User: What surface of the target does this nanobody cover?

Reply: It covers loops and neighboring helices of a CD-NTase-associated protein 12/Pycsar effector TIR domain-containing protein from Candidatus Curtissbacteria, where exposed isoleucines lie among charged side chains. All structures and effects described here are computational predictions of the interface, not measurements.

User: These are the sequences, numbered sequentially along each chain rather than by an antibody scheme.

Target: MIYITSTIHHSWNRKFNAKLCEALEKRGIKVYLPQRDTIQDKKIIFKQNHRVISRVKAVLAIAINESPNWGVEIGFSYGIGKKVIALTQARHEIPLMAKSMFSEVLEVKDPNNIKEYIDRLVKIIPQDN

Starting nanobody: QVQLQESGGGLVQPGGSLRLSCAASGSTLSNHHAGWYRQVPGKERELVATITYDDDTYFADSARGRFTISRGNAKNTVYLQMNNLKPEDTAVYYCWSQDRANPKIDTWGQGTQVTVSS

The two are predicted to dock like this:
């Protein structure tokens, strides 16, 4: 199972996150998507997301329209030894601290064209034993 | 749209037990988060226990170790087992659900009274 960390403060990210999640799930990847899978209650969100990140194989970071919470989740994931994979349109624009925590970076010209890069993305995601 | 109906409330002595039931109609809860909140008159409604669509559970600190939450076999019922009840557990208990397809909208039952009194 992988955890997607991405901002939900931009409508593009909310829509993209859902589309990417569907594409990954069609390829047999188990995905945790916080906007779908976390109970939307302020008293639960942190506990649930924190517990799930501690259990996943890897974290997929959407390095587009980054938010402070995105950076916090990457820092936590790296700190507990999780593999963090990034998807970006502009590798040079990623904050240095976050970029230094990524084990893999997939740079794509058009994030919306998921068909073009989904095979490459699936190959870099850790598989279950 | 799902509709929720609670049952199993009542009067119980301190240290006693109650089992609350929530029955869904109009739809199943198979793709829903579900749970229990409670409210004392004049206070805000507060979390008691929740269960995710895939059966992971979360409890308020006041409920941890005393209460358990579960789903029925058909996934249209949610149970709250309350053990070692205390007077401070006296409240109206509400069944709650959140559809994963539309997480901005919560669904609430009408509530069931739990009274813990010597």
């Amino acid at each position: 199972m992988i955890y997607i960390t991405s901002t939900i403060h931009h409508s593009w990210n909310r829509k993209f996150n859902a589309k990417l999640c569907e594409a990954l799930e069609k390829r047999g990847i188990k995905v945790y998507l916080p906007q779908r899978d976390t109970i939307q209650d302020k008293k639960i969100i942190f506990k649930q997301n924190h517990r799930v990140i501690s259990r996943v194989k890897a974290v997929l970071a959407i390095a587009i329209n980054e938010s402070p919470n995105w950076g916090v989740e990457i820092g936590f994931s790296y700190g507990i030894g999780k593999k963090v994979i990034a998807l970006t349109q502009a590798r040079h624009e990623i904050p240095l601290m976050a970029k230094s925590m990524f084990s893999e970076v997939l740079e794509v010209k058009d994030p919306n064209n998921i068909k073009e890069y989904i095979d490459r993305l699936v190959k870099i995601i850790p598989q279950d034993n | 749209q799902v509709q929720l109906q609670e049952s199993g409330g009542g009067l119980v002595q301190p240290g006693g037990s109650l089992r609350l039931s929530c029955a869904a109609s109009g739809s199943t809860l198979s793709n829903h988060h579900a749970g229990w909140y409670r409210q004392v008159p004049g206070k805000e409604r507060e979390l008691v226990a929740t269960i995710t669509y895939d059966d992971d559970t979360y409890f308020a600190d006041s409920a941890r170790g005393r209460f358990t939450i579960s789903r029925g076999n058909a996934k249209n019922t949610v149970y709250l087992q309350m053990n070692n009840l205390k007077p401070e557990d006296t409240a109206v208990y509400y069944c709650w659900s959140q559809d994963r397809a539309n997480p901005k909208i919560d669904t609430w039952g009408q509530g069931t009274q739990v009274t813990v009194s010597s």

Is the Y58F mutant predicted to bind worse than the start?

Reply: No, better, so it becomes the reference. In the binder's CDR2, either ring lies against target I44, K47, Q48 and R51. Unchanged contacts don't explain the gain, but a patch formed by isoleucine and the carbon stems of long side chains may prefer a ring without a hydroxyl.

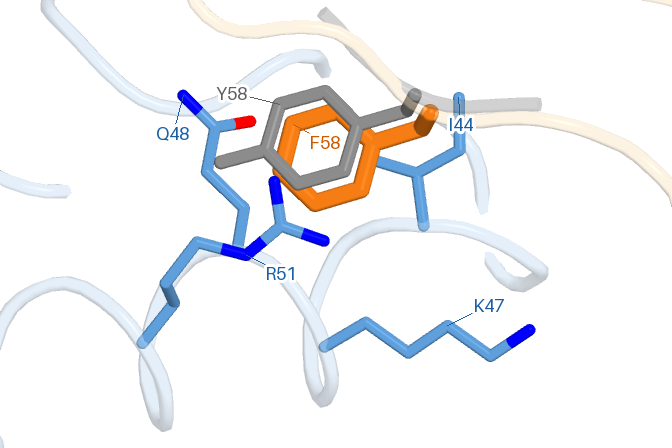
Y58F beside target I44, K47, Q48 and R51, with the old side chain gray, the new one orange and target residues blue. These views use one predicted model apiece and draw its polar contacts as dashes; only those that persist from model to model count as bonds in the text.

User: What is your best estimate of how Y53E with F58Y affects binding?

Reply: It weakens it greatly, by this estimate, and the reference stays. In the reference, CDR2's Y53 rests on target D37, where a glutamate could be repelled. The mutant has no reliable pose, however, and the restored hydroxyl at 58 may contribute.

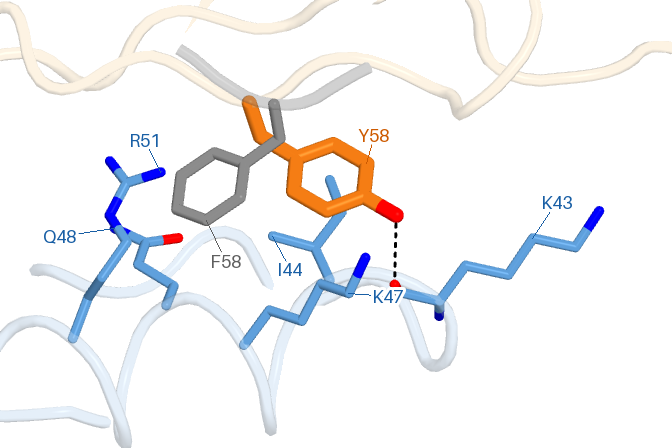
F58Y with target K43, I44, K47, Q48 and R51.

User: Does T52I with T57I reduce predicted affinity?

Reply: Yes, sharply, so both threonines stay. In CDR2, T52 touches target I39, and T57 makes a backbone hydrogen bond to target R51. Bulkier isoleucines might distort the loop, but the mutant cannot be placed with confidence, and neither mutation can be singled out.

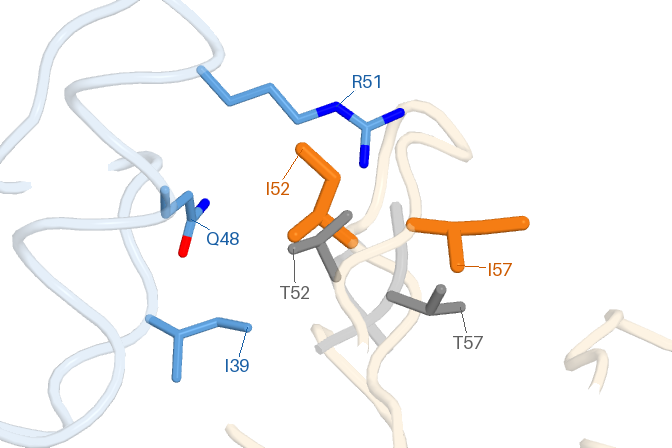
T52I and T57I with target I39, Q48 and R51.

User: Is the Y53K, F58L mutant a worse binder than the reference?

Reply: Yes, far worse in the prediction, and it is dropped. Lysine might seem a partner for target D37, but the pair removes both the ring resting there and the ring spanning target I44 to R51. Losing those broad surfaces may be why no dependable pose emerges.

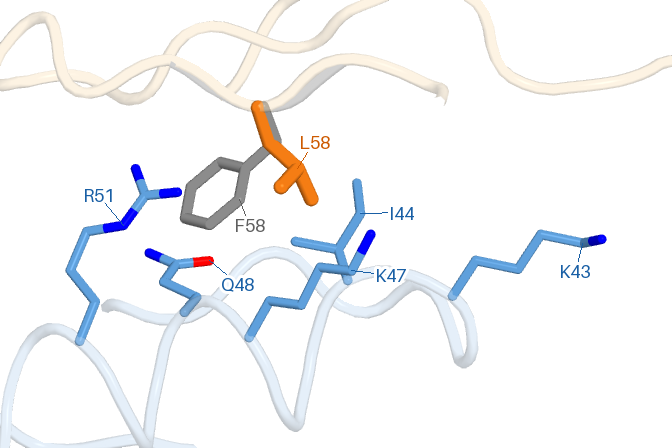
F58L, laid onto the earlier design's pose, with target K43, I44, K47, Q48 and R51.

User: Would you estimate that P103Y strengthens, weakens or preserves binding?

Reply: It roughly preserves it, by this estimate, so the reference is unchanged. The CDR3 proline only grazes target Q35 and Q40, whereas tyrosine settles against Q35 and R36. That added contact brings no clear benefit here.

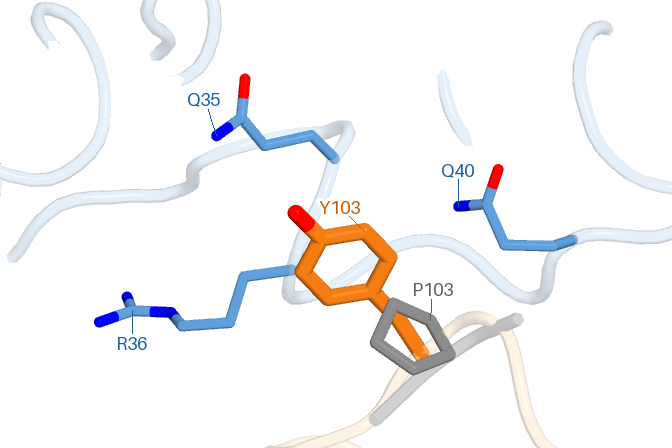
P103Y with target Q35, R36 and Q40.

User: Does H33N with A101S lower the affinity?

Reply: No, it raises the predicted affinity, and both mutations are carried forward. In CDR1, N33 keeps histidine's contact with target I39 and adds a hydrogen bond to the backbone of target D37. Position 101, in CDR3, has no lasting contact either way.

Elsewhere, binder P103 gains contact with target R36, while binder T52 leaves I39, D56 loses its salt bridge to R55, and Q98 loses its hydrogen bond to the Q40 backbone. N33's new bond is a plausible cause of the gain, though this pair doesn't isolate it.

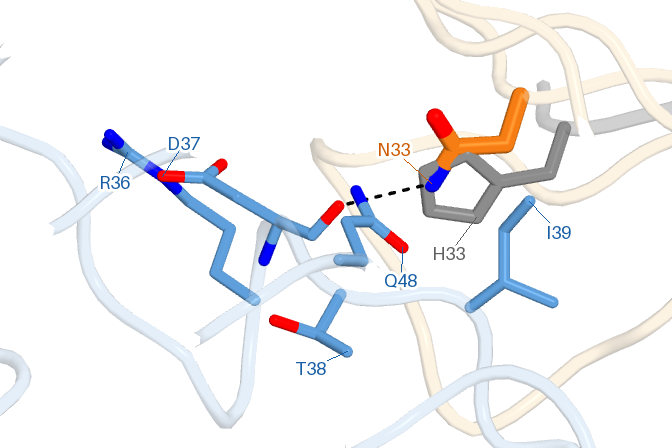
H33N with target R36, D37, T38, I39 and Q48.

User: Is F58Y alone worse than this reference?

Reply: Yes, it is predicted to be worse, so F58 stays. Tyrosine still meets target K47, Q48 and R51 but slips off I44. Binder D56 regains its salt bridge to target R55, while P103 loses R36. As in the first comparison, the hydroxyl seems unwelcome.

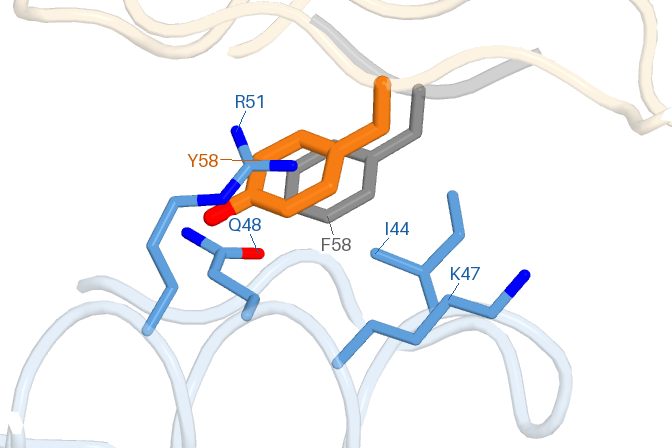
F58Y with target I44, K47, Q48 and R51.

User: What is your estimate for P103Y together with K104D?

Reply: Binding strengthens, by this estimate, making this the reference. Where proline touched target R36, Y103 lies against Q35 and R36 and hydrogen bonds to Q35. Next along CDR3, D104 replaces a like-charge encounter with target R14 by a salt bridge. P103Y alone made little difference earlier, which points toward the charge reversal, although the background has changed and the two may cooperate.

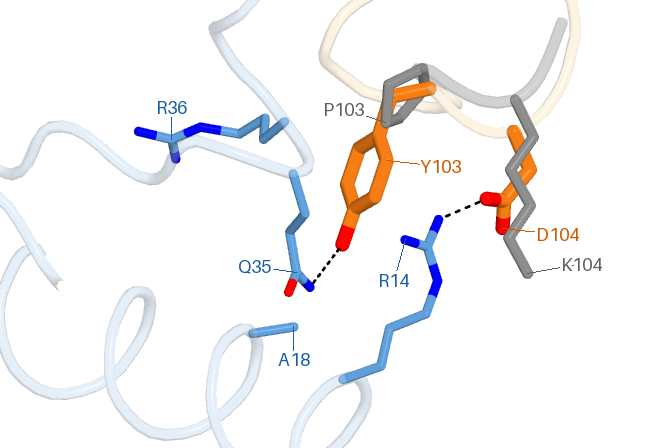
P103Y and K104D with target R14, A18, Q35 and R36.

User: Does Y53R with W96Y reduce affinity?

Reply: Yes, the predicted loss is large, and neither is kept. The reference sets Y53 against target D37 and CDR3's W96 against target I39. A flexible arginine and a smaller ring may fit these spots poorly, but with the mutant's placement uncertain, the cause stays open.

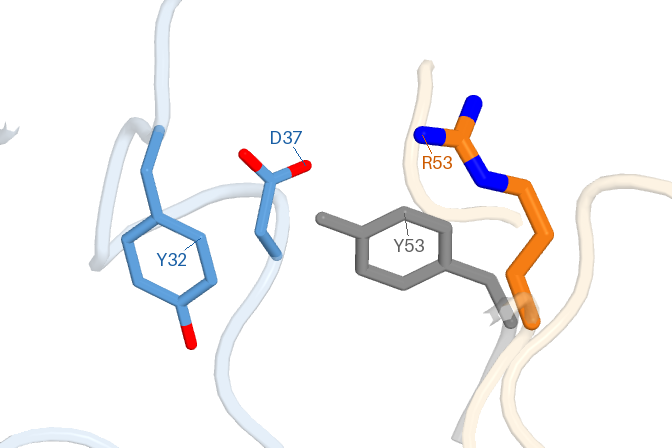
Y53R, laid onto the earlier design's pose, with target Y32 and D37.

User: Is the A34L mutant worse at binding?

Reply: No, it is predicted to be about equivalent, and alanine stays. Neither side chain at this CDR1 position engages the target consistently, so the extra bulk apparently offers the interface nothing.

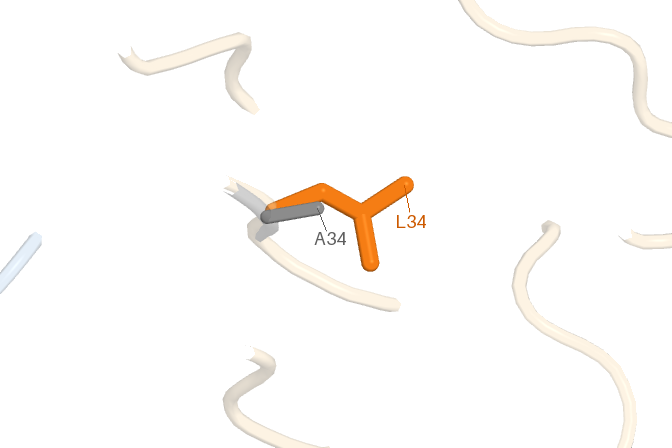
A34L, with no target residue close enough to be drawn.

User: How would you estimate R100F affects binding?

Reply: It weakens it severely, by this estimate, so it is set aside. CDR3's R100 forms a salt bridge with target D37 and lies against target R36 despite their like charges. Phenylalanine cannot pair with the aspartate, which may be why the mutant finds no convincing pose.

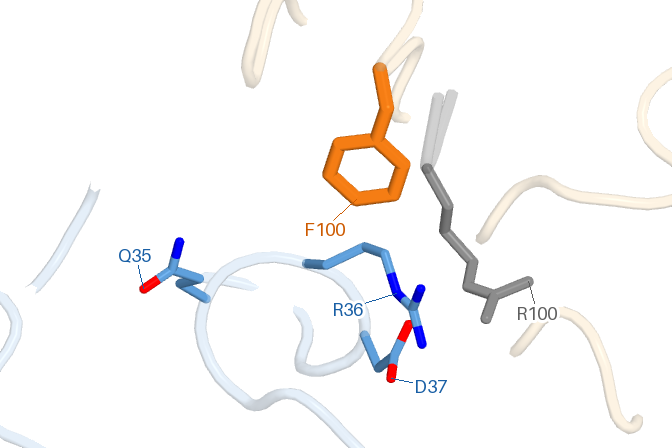
R100F, laid onto the earlier design's pose, with target Q35, R36 and D37.

User: Does N33H cost affinity?

Reply: Yes, a great deal in the prediction, so N33 remains. Histidine touches target D37 and I39, and binder T52 regains I39, but the hydrogen bond moves from the backbone of target D37 to that of R36. The contacts hardly explain so large a loss, though the smaller amide may fit this loop better. The reversal supports N33's part in the earlier gain.

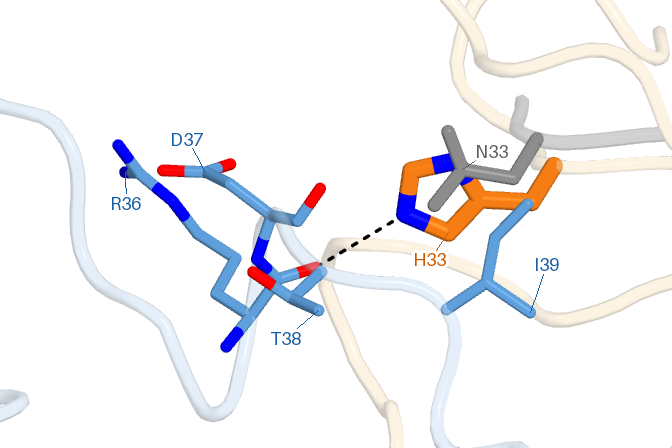
N33H with target R36, D37, T38 and I39.

User: Is the Q98N mutant worse than the reference?

Reply: No, it is predicted to be better, and it becomes the reference. In CDR3, glutamine only brushes target T38, I39 and Q40, and the shorter asparagine only skims R36. Such faint contacts don't account for the improvement.

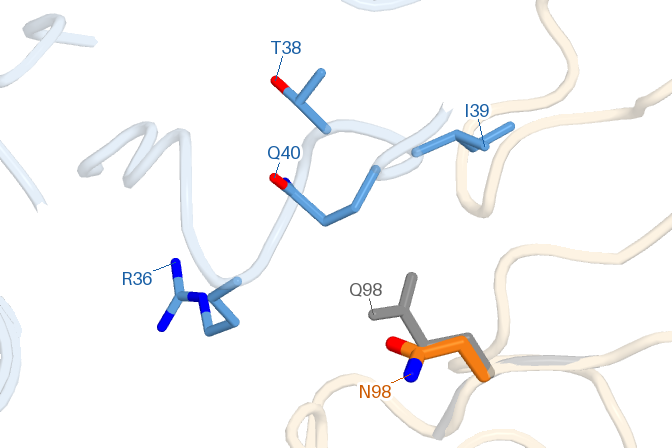
Q98N with target R36, T38, I39 and Q40.

User: What is your best estimate for F58Y with Y103P?

Reply: Binding weakens greatly, by this estimate, and the reference holds. Y58 keeps target I44 and K47 and hydrogen bonds to the K43 backbone, but leaves Q48 and R51. P103 retains target R36 while giving up the packing and hydrogen bond at Q35. Either mutation could contribute.

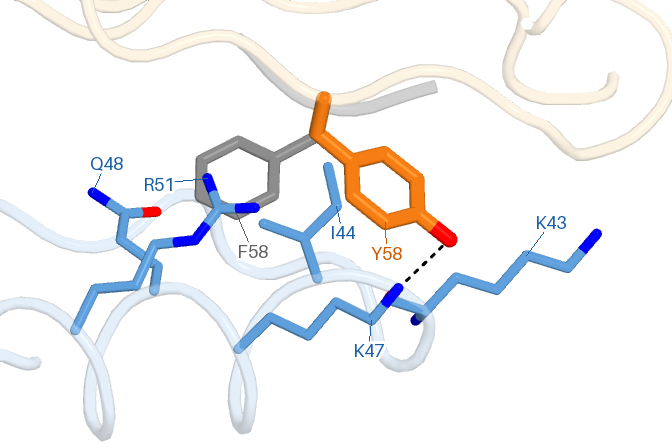
F58Y with target K43, I44, K47, Q48 and R51.

User: Does R100A reduce affinity?

Reply: Yes, predicted affinity falls steeply, so R100 stays. Alanine removes the positive charge near target R36 but also the reach to salt bridge with D37, and no trustworthy pose results. Since a large ring and a small side chain both fare badly, that bridge probably outweighs any repulsion.

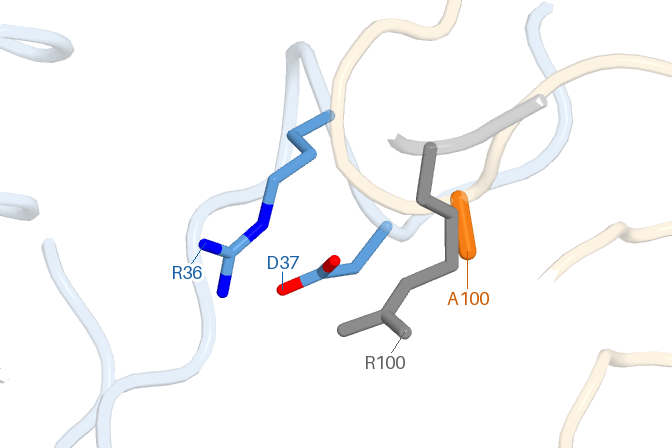
R100A, laid onto the earlier design's pose, with target R36 and D37.

User: Which design is best overall, and what does this target want?

Reply: The best carries H33N, Y58F, Q98N, A101S, P103Y and K104D. It is predicted to bind far better than the start, with a confidently modelled interface.

Final nanobody: QVQLQESGGGLVQPGGSLRLSCAASGSTLSNHNAGWYRQVPGKERELVATITYDDDTFFADSARGRFTISRGNAKNTVYLQMNNLKPEDTAVYYCWSNDRSNYDIDTWGQGTQVTVSS

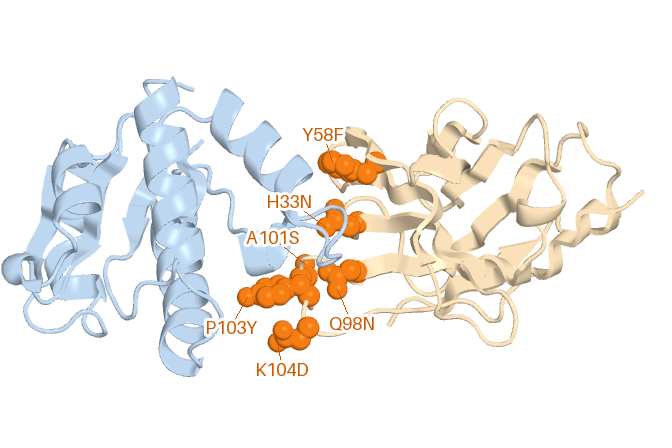
The whole final complex, with the target pale blue, the binder pale orange and side chains that differ from the start as orange spheres.

The predictions favor phenylalanine at binder 58, against target I44, K47, Q48 and R51, and arginine at 100 and asparagine at 33 to engage the side chain and backbone of target D37. They also favor Y103 with D104, facing target Q35, R36 and R14, and asparagine at 98, for unclear reasons.

Other contacts support these, though none is tested alone. Binder L47, T50 and W96 cover the target's isoleucines, Y53 rests on target Y32 and D37, and framework Y37 hydrogen bonds to target D41. Binder D54 and D56 pair with target R55 and R51, and T57's backbone also bonds to R51.

The predictions argue against tyrosine at 58, histidine at 33 and losing R100. Paired mutations that put a charge at 53, or isoleucines at 52 and 57, also fare poorly, although the individual causes remain unresolved.